Interviewer: The target is a phage tail assembly protein from Enterobacterales: MNGTKTISGTLDIGLEVDGQLHRDFTLRLPTVGDEIDVADDESVPDSGYRVALMGRCMVTLGTLTPEKITFELLRQELNSDDFLQLVRAADELKKKRKAASESSTGSVAPASALAQVDTQKPTSAPLVL

The starting design is a 94-residue minibinder: SERRERLKREARELRRLFRRLIEAGPDDVPIGLAIGIYLVNGELASEEDPEEFEKLRRRLARLLRRFLSVIEDKKEKYPEIYEASREFVRELEQ

Predicted starting complex, target first:
């Protein structure tokens, strides 16, 4: 289960920052907050939404500190073939997380922990705020 | 103003479309963004302060443009919400 929280790989081309090439990455899945926060970011153009969201989901990229993994860096330096590689990695991670969740709940997962939190959600079918 | 009341009506209509999308929960749509749009549509429809309304109007247009950009390659699968969103962005930005 825990081995499916992230996915790692090596970009085919990589990004050069200050003369150093960065290729090794680790990704996580976005949260609802990530999606909303990127959508609210006025510094990101509409066409940059997916790139900006990918940047938020990069746990690591080479030896860059996390605060240096920005939309602007990716916009300027990330090759489009490498971006597609990241998209495929994210899709693979999503599939692994879904498979791991189904195995956990479908085989022996006790219902008590999951049901407790979800019963506070609205009992009606439509979510109304 | 007449314009604000028209936009509020359209926000309520679009909010219902987004609620249905969220409830369906398709795996090829950014549901988190859709939730954000759903909430901001509701805030816009209820806002009476003109200055706050303008802030929400700009925010909602931005969220919708980004939603449209993400689902562009799926517009034939989600035609009603795509076209309603596209038209509302046009109205919001007049």
């Amino acid at each position: 289960m825990n081995g499916t929280k992230t996915i790692s790989g090596t970009l085919d081309i990589g990004l050069e920052v200050d003369g150093q090439l960065h290729r090794d990455f680790t990704l996580r899945l976005p949260t609802v907050g990530d999606e909303i926060d990127v959508a609210d970011d006025e510094s990101v153009p509409d066409s940059g939404y997916r790139v900006a969201l990918m940047g938020r989901c990069m746990v690591t990229l080479g030896t860059l500190t996390p605060e240096k993994i920005t939309f602007e860096l990716l916009r300027q330096e990330l090759n489009s073939d490498d971006f597609l590689q990241l998209v495929r990695a994210a899709d693979e991670l999503k599939k692994k997380r879904k498979a791991a969740s189904e195995s956990s709940t479908g085989s022996v997962a006790p219902a008590s922990a999951l049901a407790q939190v979800d019963t506070q959600k609205p009992t009606s079918a439509p979510l109304v705020l | 103003s007449e314009r604000r009341e028209r936009l509020k009506r359209e926000a309520r209509e679009l909010r219902r479309l987004f609620r249905r999308l969220i409830e369906a929960g398709p795996d090829d749509v950014p549901i988190g963004l859709a939730i954000g749009i759903y909430l901001v549509n509701g805030e816009l429809a209820s806002e009476e302060d003109p200055e706050e309304f303008e802030k929400l109007r700009r925010r909602l247009a931005r969220l919708l443009r980004r939603f449209l950009s993400v689902i562009e390659d799926k517009k034939e699968k989600y035609p009603e919400i795509y076209e309603a969103s596209r038209e509302f962005v046009r109205e919001l930005e007049q």

Where do they meet?

Designer: At an acidic helix and loop on the target, carrying E35, D40, E42 and D46, with A39 and Y49 offering nonpolar surface. The binder docks through its second and third helices. All structures and outcomes here are computed, with no experiment behind them.

Interviewer: The binder's R59 forms a salt bridge with target D40. Does the R59N variant hold on more tightly?

Designer: Seemingly not; its predicted grip loosens greatly, and no reliable pose emerges. Asparagine is short and neutral, so losing the charge pairing is the likely cause.

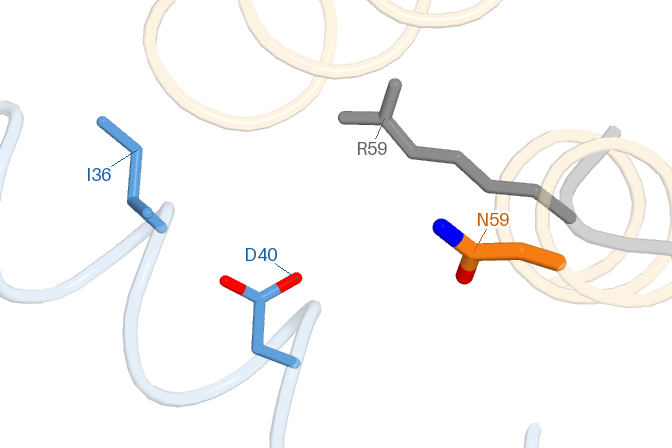
R59N beside target I36 and D40, with the old side chain gray, the new one orange and target residues blue. In every panel, a dashed line is a polar contact in that particular model; some don't hold up in repeat predictions, and the text doesn't count them.

Interviewer: The binder's R66 hydrogen-bonds to the target backbone at V38, A39, D41 and V44, and pairs with D46. How does R66K change affinity?

Designer: It probably raises it a lot, and this becomes the working design. Lysine gives up the V38 bond and the salt bridge, keeps the other bonds and rests against target V44. The pose shifts, and binder R59 and R62 engage target D40 more fully. The compact charged tip may fit better among the backbone oxygens.

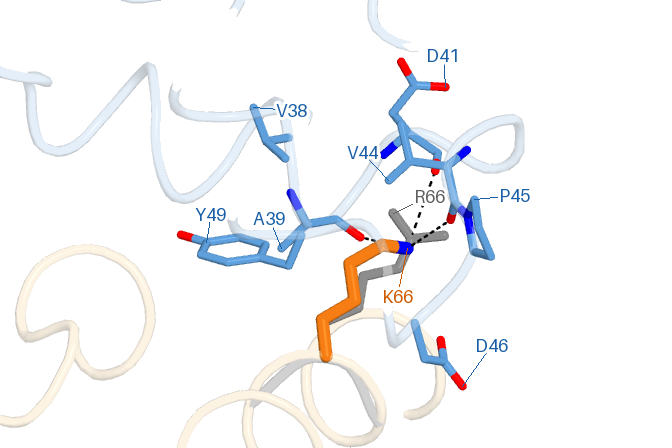
R66K among target V38, A39, D41, V44, D46 and Y49.

Interviewer: Binder R59 pairs with target D40, and binder V70 leans on target Y49. Does R59H+V70F improve binding?

Designer: No, predicted binding is far worse, with no dependable pose. Mostly neutral histidine probably forfeits the salt bridge, as asparagine would, though phenylalanine could also crowd Y49.

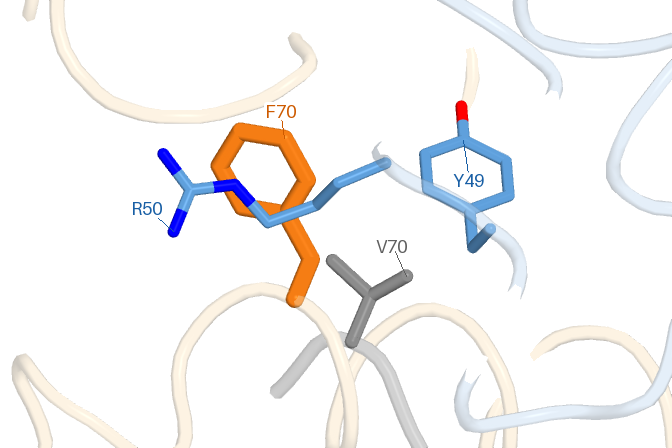
V70F beside target Y49 and R50.

Interviewer: Binder K66 bonds to the target backbone at A39, D41 and V44. Is K66I tighter or looser than the working design?

Designer: Much looser, by prediction. Isoleucine still touches target A39, D46 and Y49, but its side chain cannot donate hydrogen bonds. Binder R62 takes over those bonds in a shifted pose, while binder L33 loses its packing. Nonpolar contact alone seems insufficient here.

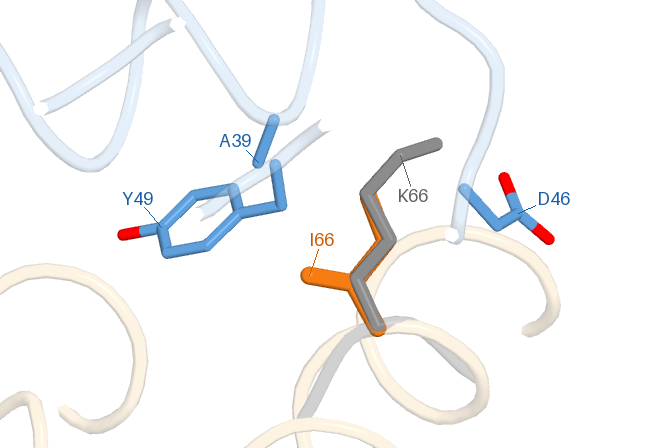
K66I with target A39, D46 and Y49.

Interviewer: Binder L33 lies against target A39 and Y49, and binder S69 bonds to the backbone of target D46. Does L33M+S69N favor or disfavor complex formation?

Designer: Neither, in the model, so the working design stays. The pose moves, but flexible methionine reproduces leucine's contacts. Asparagine loses the hydrogen bond while touching target D46 and S47, perhaps an even trade.

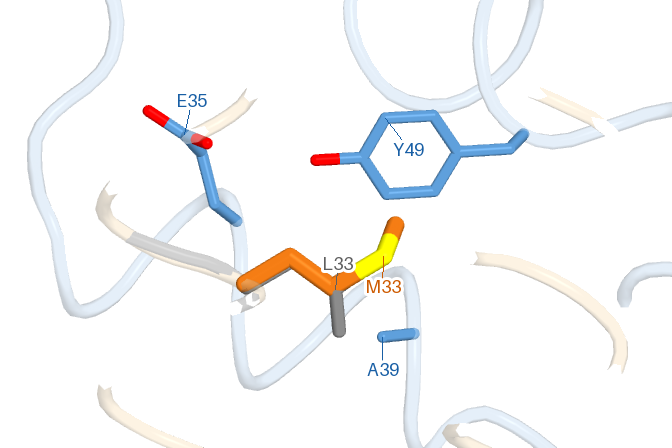
L33M near target E35, A39 and Y49.

Interviewer: Binder R65 pairs with target D46, and binder V70 contacts target Y49. Evaluate R65W+V70M against the working design.

Designer: It probably underperforms badly, and no convincing complex appears. Tryptophan removes a charge and both swaps add bulk; either could be responsible.

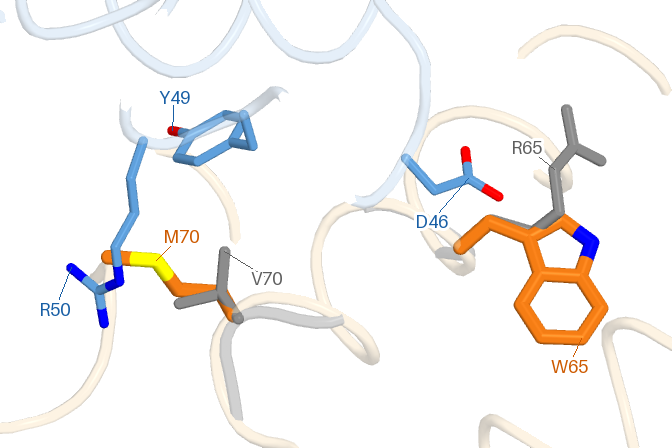
R65W+V70M by target D46, Y49 and R50.

Interviewer: Besides its packing, binder L33 bonds through its backbone to target E35. Does L33F hold on more tightly?

Designer: Seemingly not; the modelled grip is far weaker and the placement uncertain. A rigid ring may not fit where leucine and methionine do.

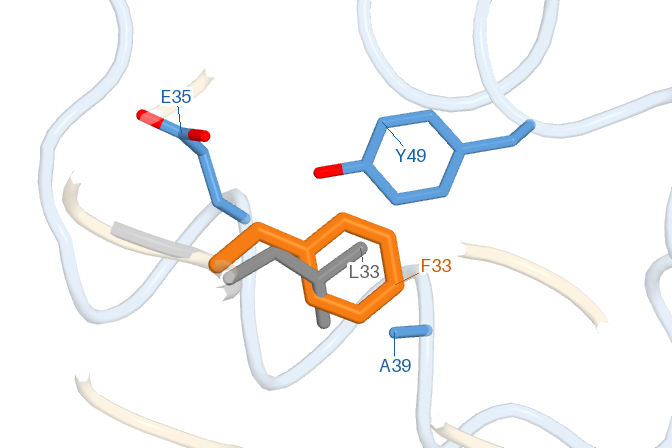
L33F near target E35, A39 and Y49.

Interviewer: Binder G36 only grazes target I36. How does G36M change affinity?

Designer: It probably lowers it sharply. Methionine does reach I36, but the binder shifts, gaining contacts around the start of its second helix while losing some with target A39 and D40. The added bulk may push more valuable interactions apart.

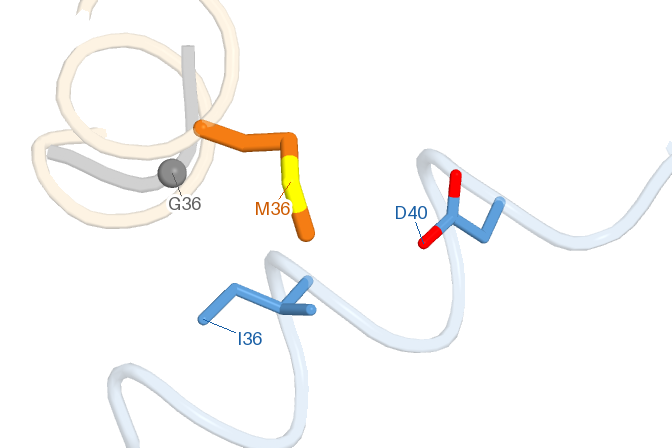
G36M beside target I36 and D40.

Interviewer: Binder A24, in the first helix, just brushes target Q116. Does A24E improve binding?

Designer: No, it's predicted to be roughly neutral, and is not kept. The pose shifts and glutamate finds no lasting partner, which suggests a peripheral position.

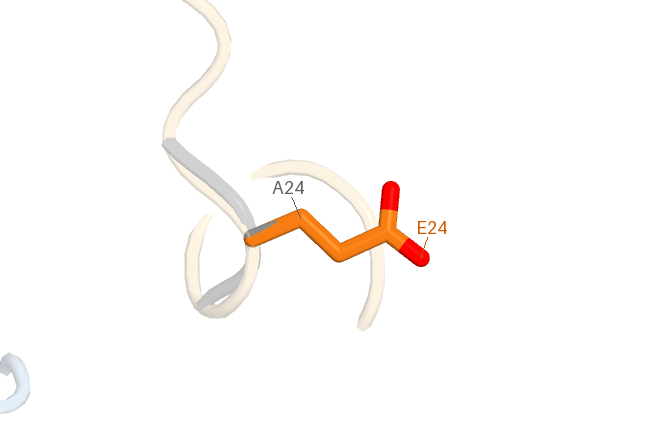
A24E, with no target residue close enough to draw.

Interviewer: Binder R65 both rests on target D46 and pairs with its charge. Is R65M tighter or looser?

Designer: Far looser, as computed. Methionine hardly reaches D46, and in the altered pose binder R62 and K66 lose bonds to the target backbone at D40 and D41, respectively. The salt bridge plausibly steadies this whole stretch of helix.

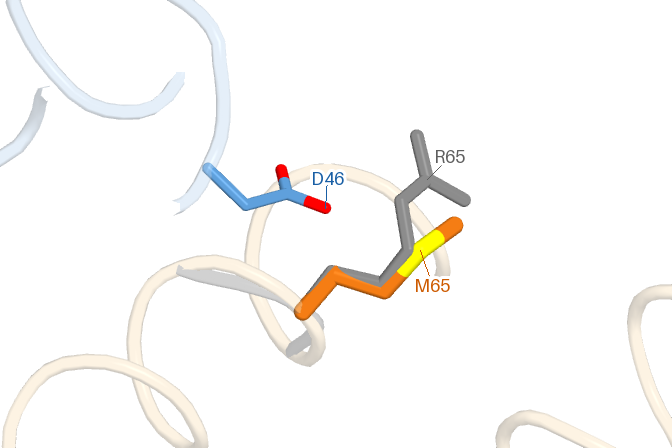
R65M next to target D46.

Interviewer: Binder K66 holds the target backbone at A39, D41 and V44, while binder A84 has no stable contact. Does K66R+A84G favor complex formation?

Designer: It is predicted to disfavor it. Arginine regains its bonds to target V38 and D46, but binder R59 stops packing against target D40. Glycine stays out of contact, though it could weaken its helix. The earlier single swap points to arginine as at least part of the cause.

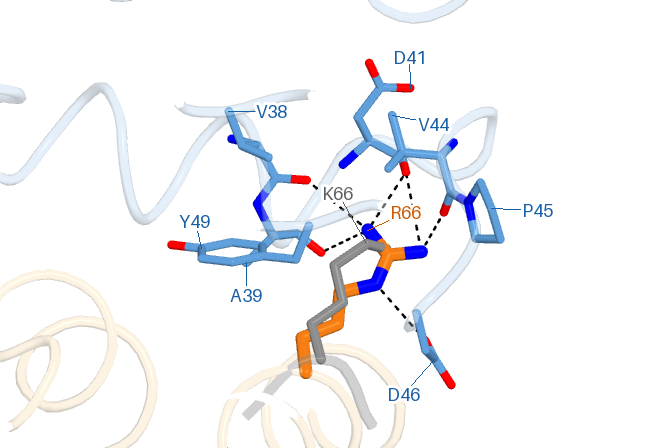
K66R among target V38, A39, D41, V44, D46 and Y49.

Interviewer: Binder L33 touches target E35, A39 and Y49, and binder L63 sits on target A39 and D40. How does L33A+L63M compare with the working design?

Designer: It probably outperforms it, and both swaps carry forward. Alanine keeps only the Y49 contact in this model, while methionine retains leucine's partners. Binder P30 now meets target Y49, binder R62 settles against target D40, and binder K66 bonds to target V38. A smaller side chain and a more flexible one may allow closer seating, but neither can be credited alone.

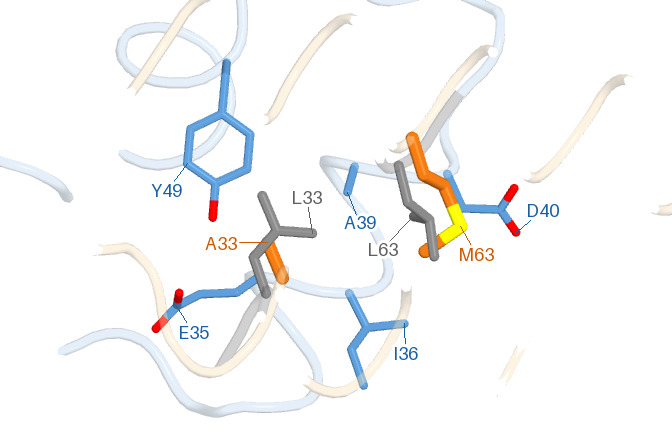
L33A+L63M with target E35, I36, A39, D40 and Y49.

Interviewer: Binder S69 now only skims target D46 and S47. Does S69F hold on more tightly?

Designer: Seemingly yes; the predicted grip improves, and the swap joins the working design. Phenylalanine lies against both residues, although binder P30 loses a contact with target V128. The ring probably covers loop surface that serine leaves exposed.

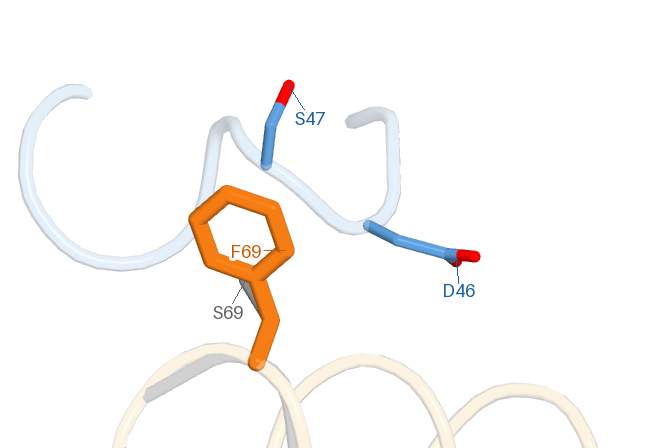
S69F beside target D46 and S47.

Interviewer: Binder G32 bonds through its backbone to target E35, and binder R65 still pairs with target D46. How does G32Y+R65K change affinity?

Designer: It probably lowers it greatly, leaving no trustworthy pose. Tyrosine may lack room where glycine sits, or lysine may miss arginine's geometry despite keeping the charge.

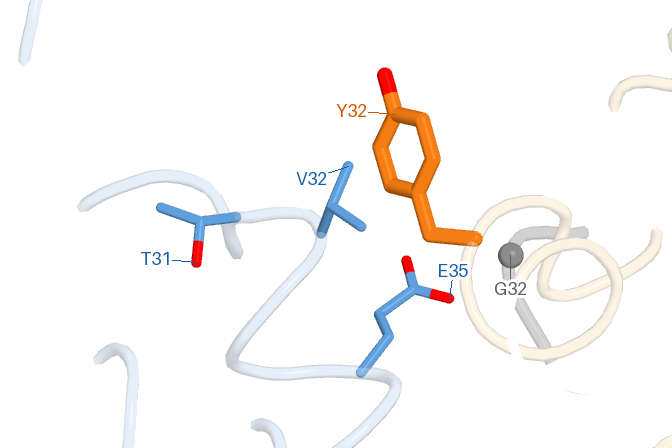
G32Y near target T31, V32 and E35.

Interviewer: Binder I31 lightly touches target E35, and binder K66 keeps its bonds to the target backbone. Does I31R+K66Y improve binding?

Designer: No, it's expected to make binding much worse, and the binder finds no clear placement. Losing lysine's charged tip would fit the isoleucine result, but I31R may contribute.

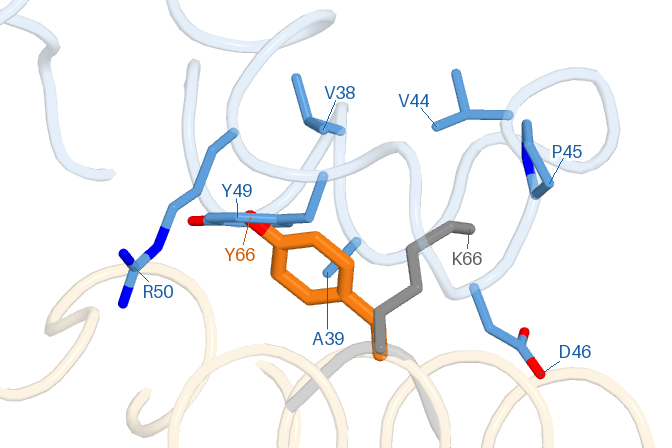
K66Y among target V38, A39, V44, D46 and Y49.

Interviewer: Binder E23 has no regular partner on the target. Is E23Q tighter or looser?

Designer: Neither; predicted affinity is about the same, so E23 stays. The pose moves, but glutamine finds no partner either, so this charge seems to matter little.

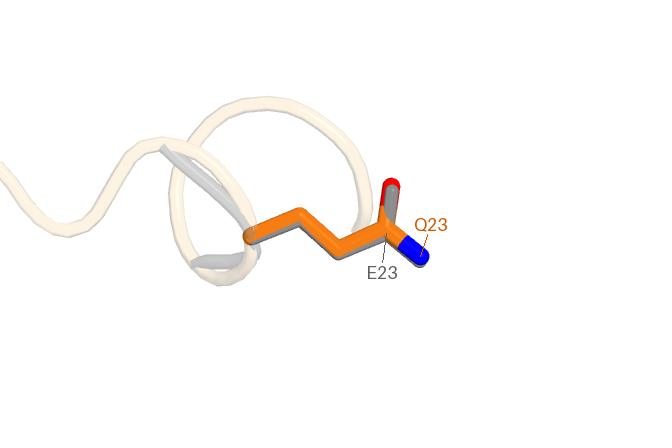
E23Q, with no target residue near enough to show.

Interviewer: Binder V40, in the second helix, also lacks a steady contact. Does V40A favor or disfavor complex formation?

Designer: Neither, by prediction, and valine remains. Alanine stays clear of the target too, which probably explains it.

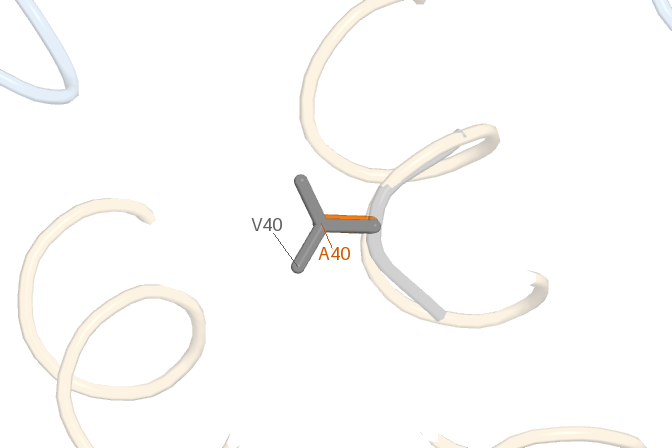
V40A, with no target residue within drawing range.

Interviewer: Binder K74 sits in a loop near target R50, another positive charge. Evaluate K74E against the working design.

Designer: It probably matches it, and is not adopted. The like-charge pairing disappears, but glutamate forms no lasting salt bridge in the shifted pose. The repulsion may cost little to begin with.

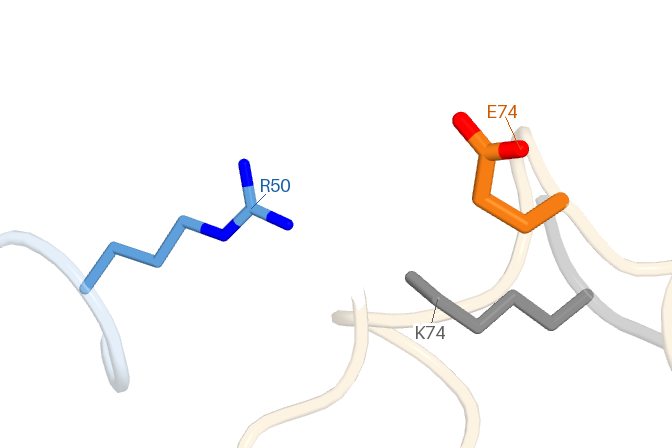
K74E near target R50.

Interviewer: Which design comes out best overall?

Designer: The one carrying L33A+L63M+R66K+S69F, predicted to bind far better than the start, with a confidently modelled interface: SERRERLKREARELRRLFRRLIEAGPDDVPIGAAIGIYLVNGELASEEDPEEFEKLRRRLARMLRKFLFVIEDKKEKYPEIYEASREFVRELEQ

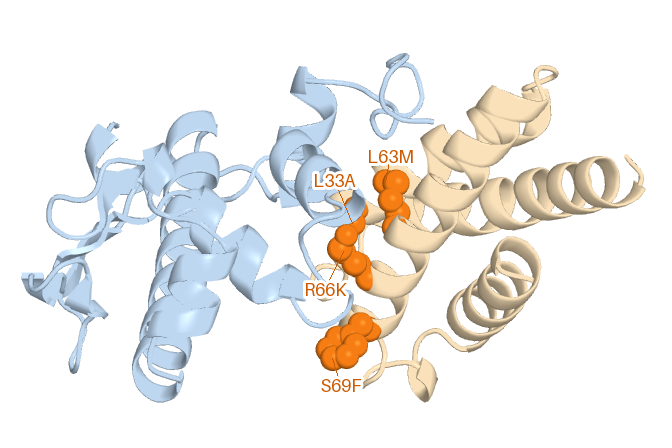
The final complex, with the target pale blue, the binder pale orange and side chains that differ from the start as orange spheres.

Interviewer: What does this target want from a binder?

Designer: The predictions favor a positively charged third helix along the acidic site. Binder R59 and R65 pair with target D40 and D46, and neutral replacements fare badly. Binder R62 bridges target D40 and E42, though no variant tests it. At binder position 66, lysine does better than arginine or isoleucine, apparently because its compact tip suits the target's backbone oxygens.

Around those charges, they favor binder A33 together with M63, facing target Y49, A39 and D40, and phenylalanine at binder position 69 over target D46 and S47. They argue against bulk on the binder's second helix: a ring at 33, methionine at 36 and possibly a large residue at 32, whose backbone meets target E35. The swaps at binder positions 23, 24, 40 and 74 make little predicted difference.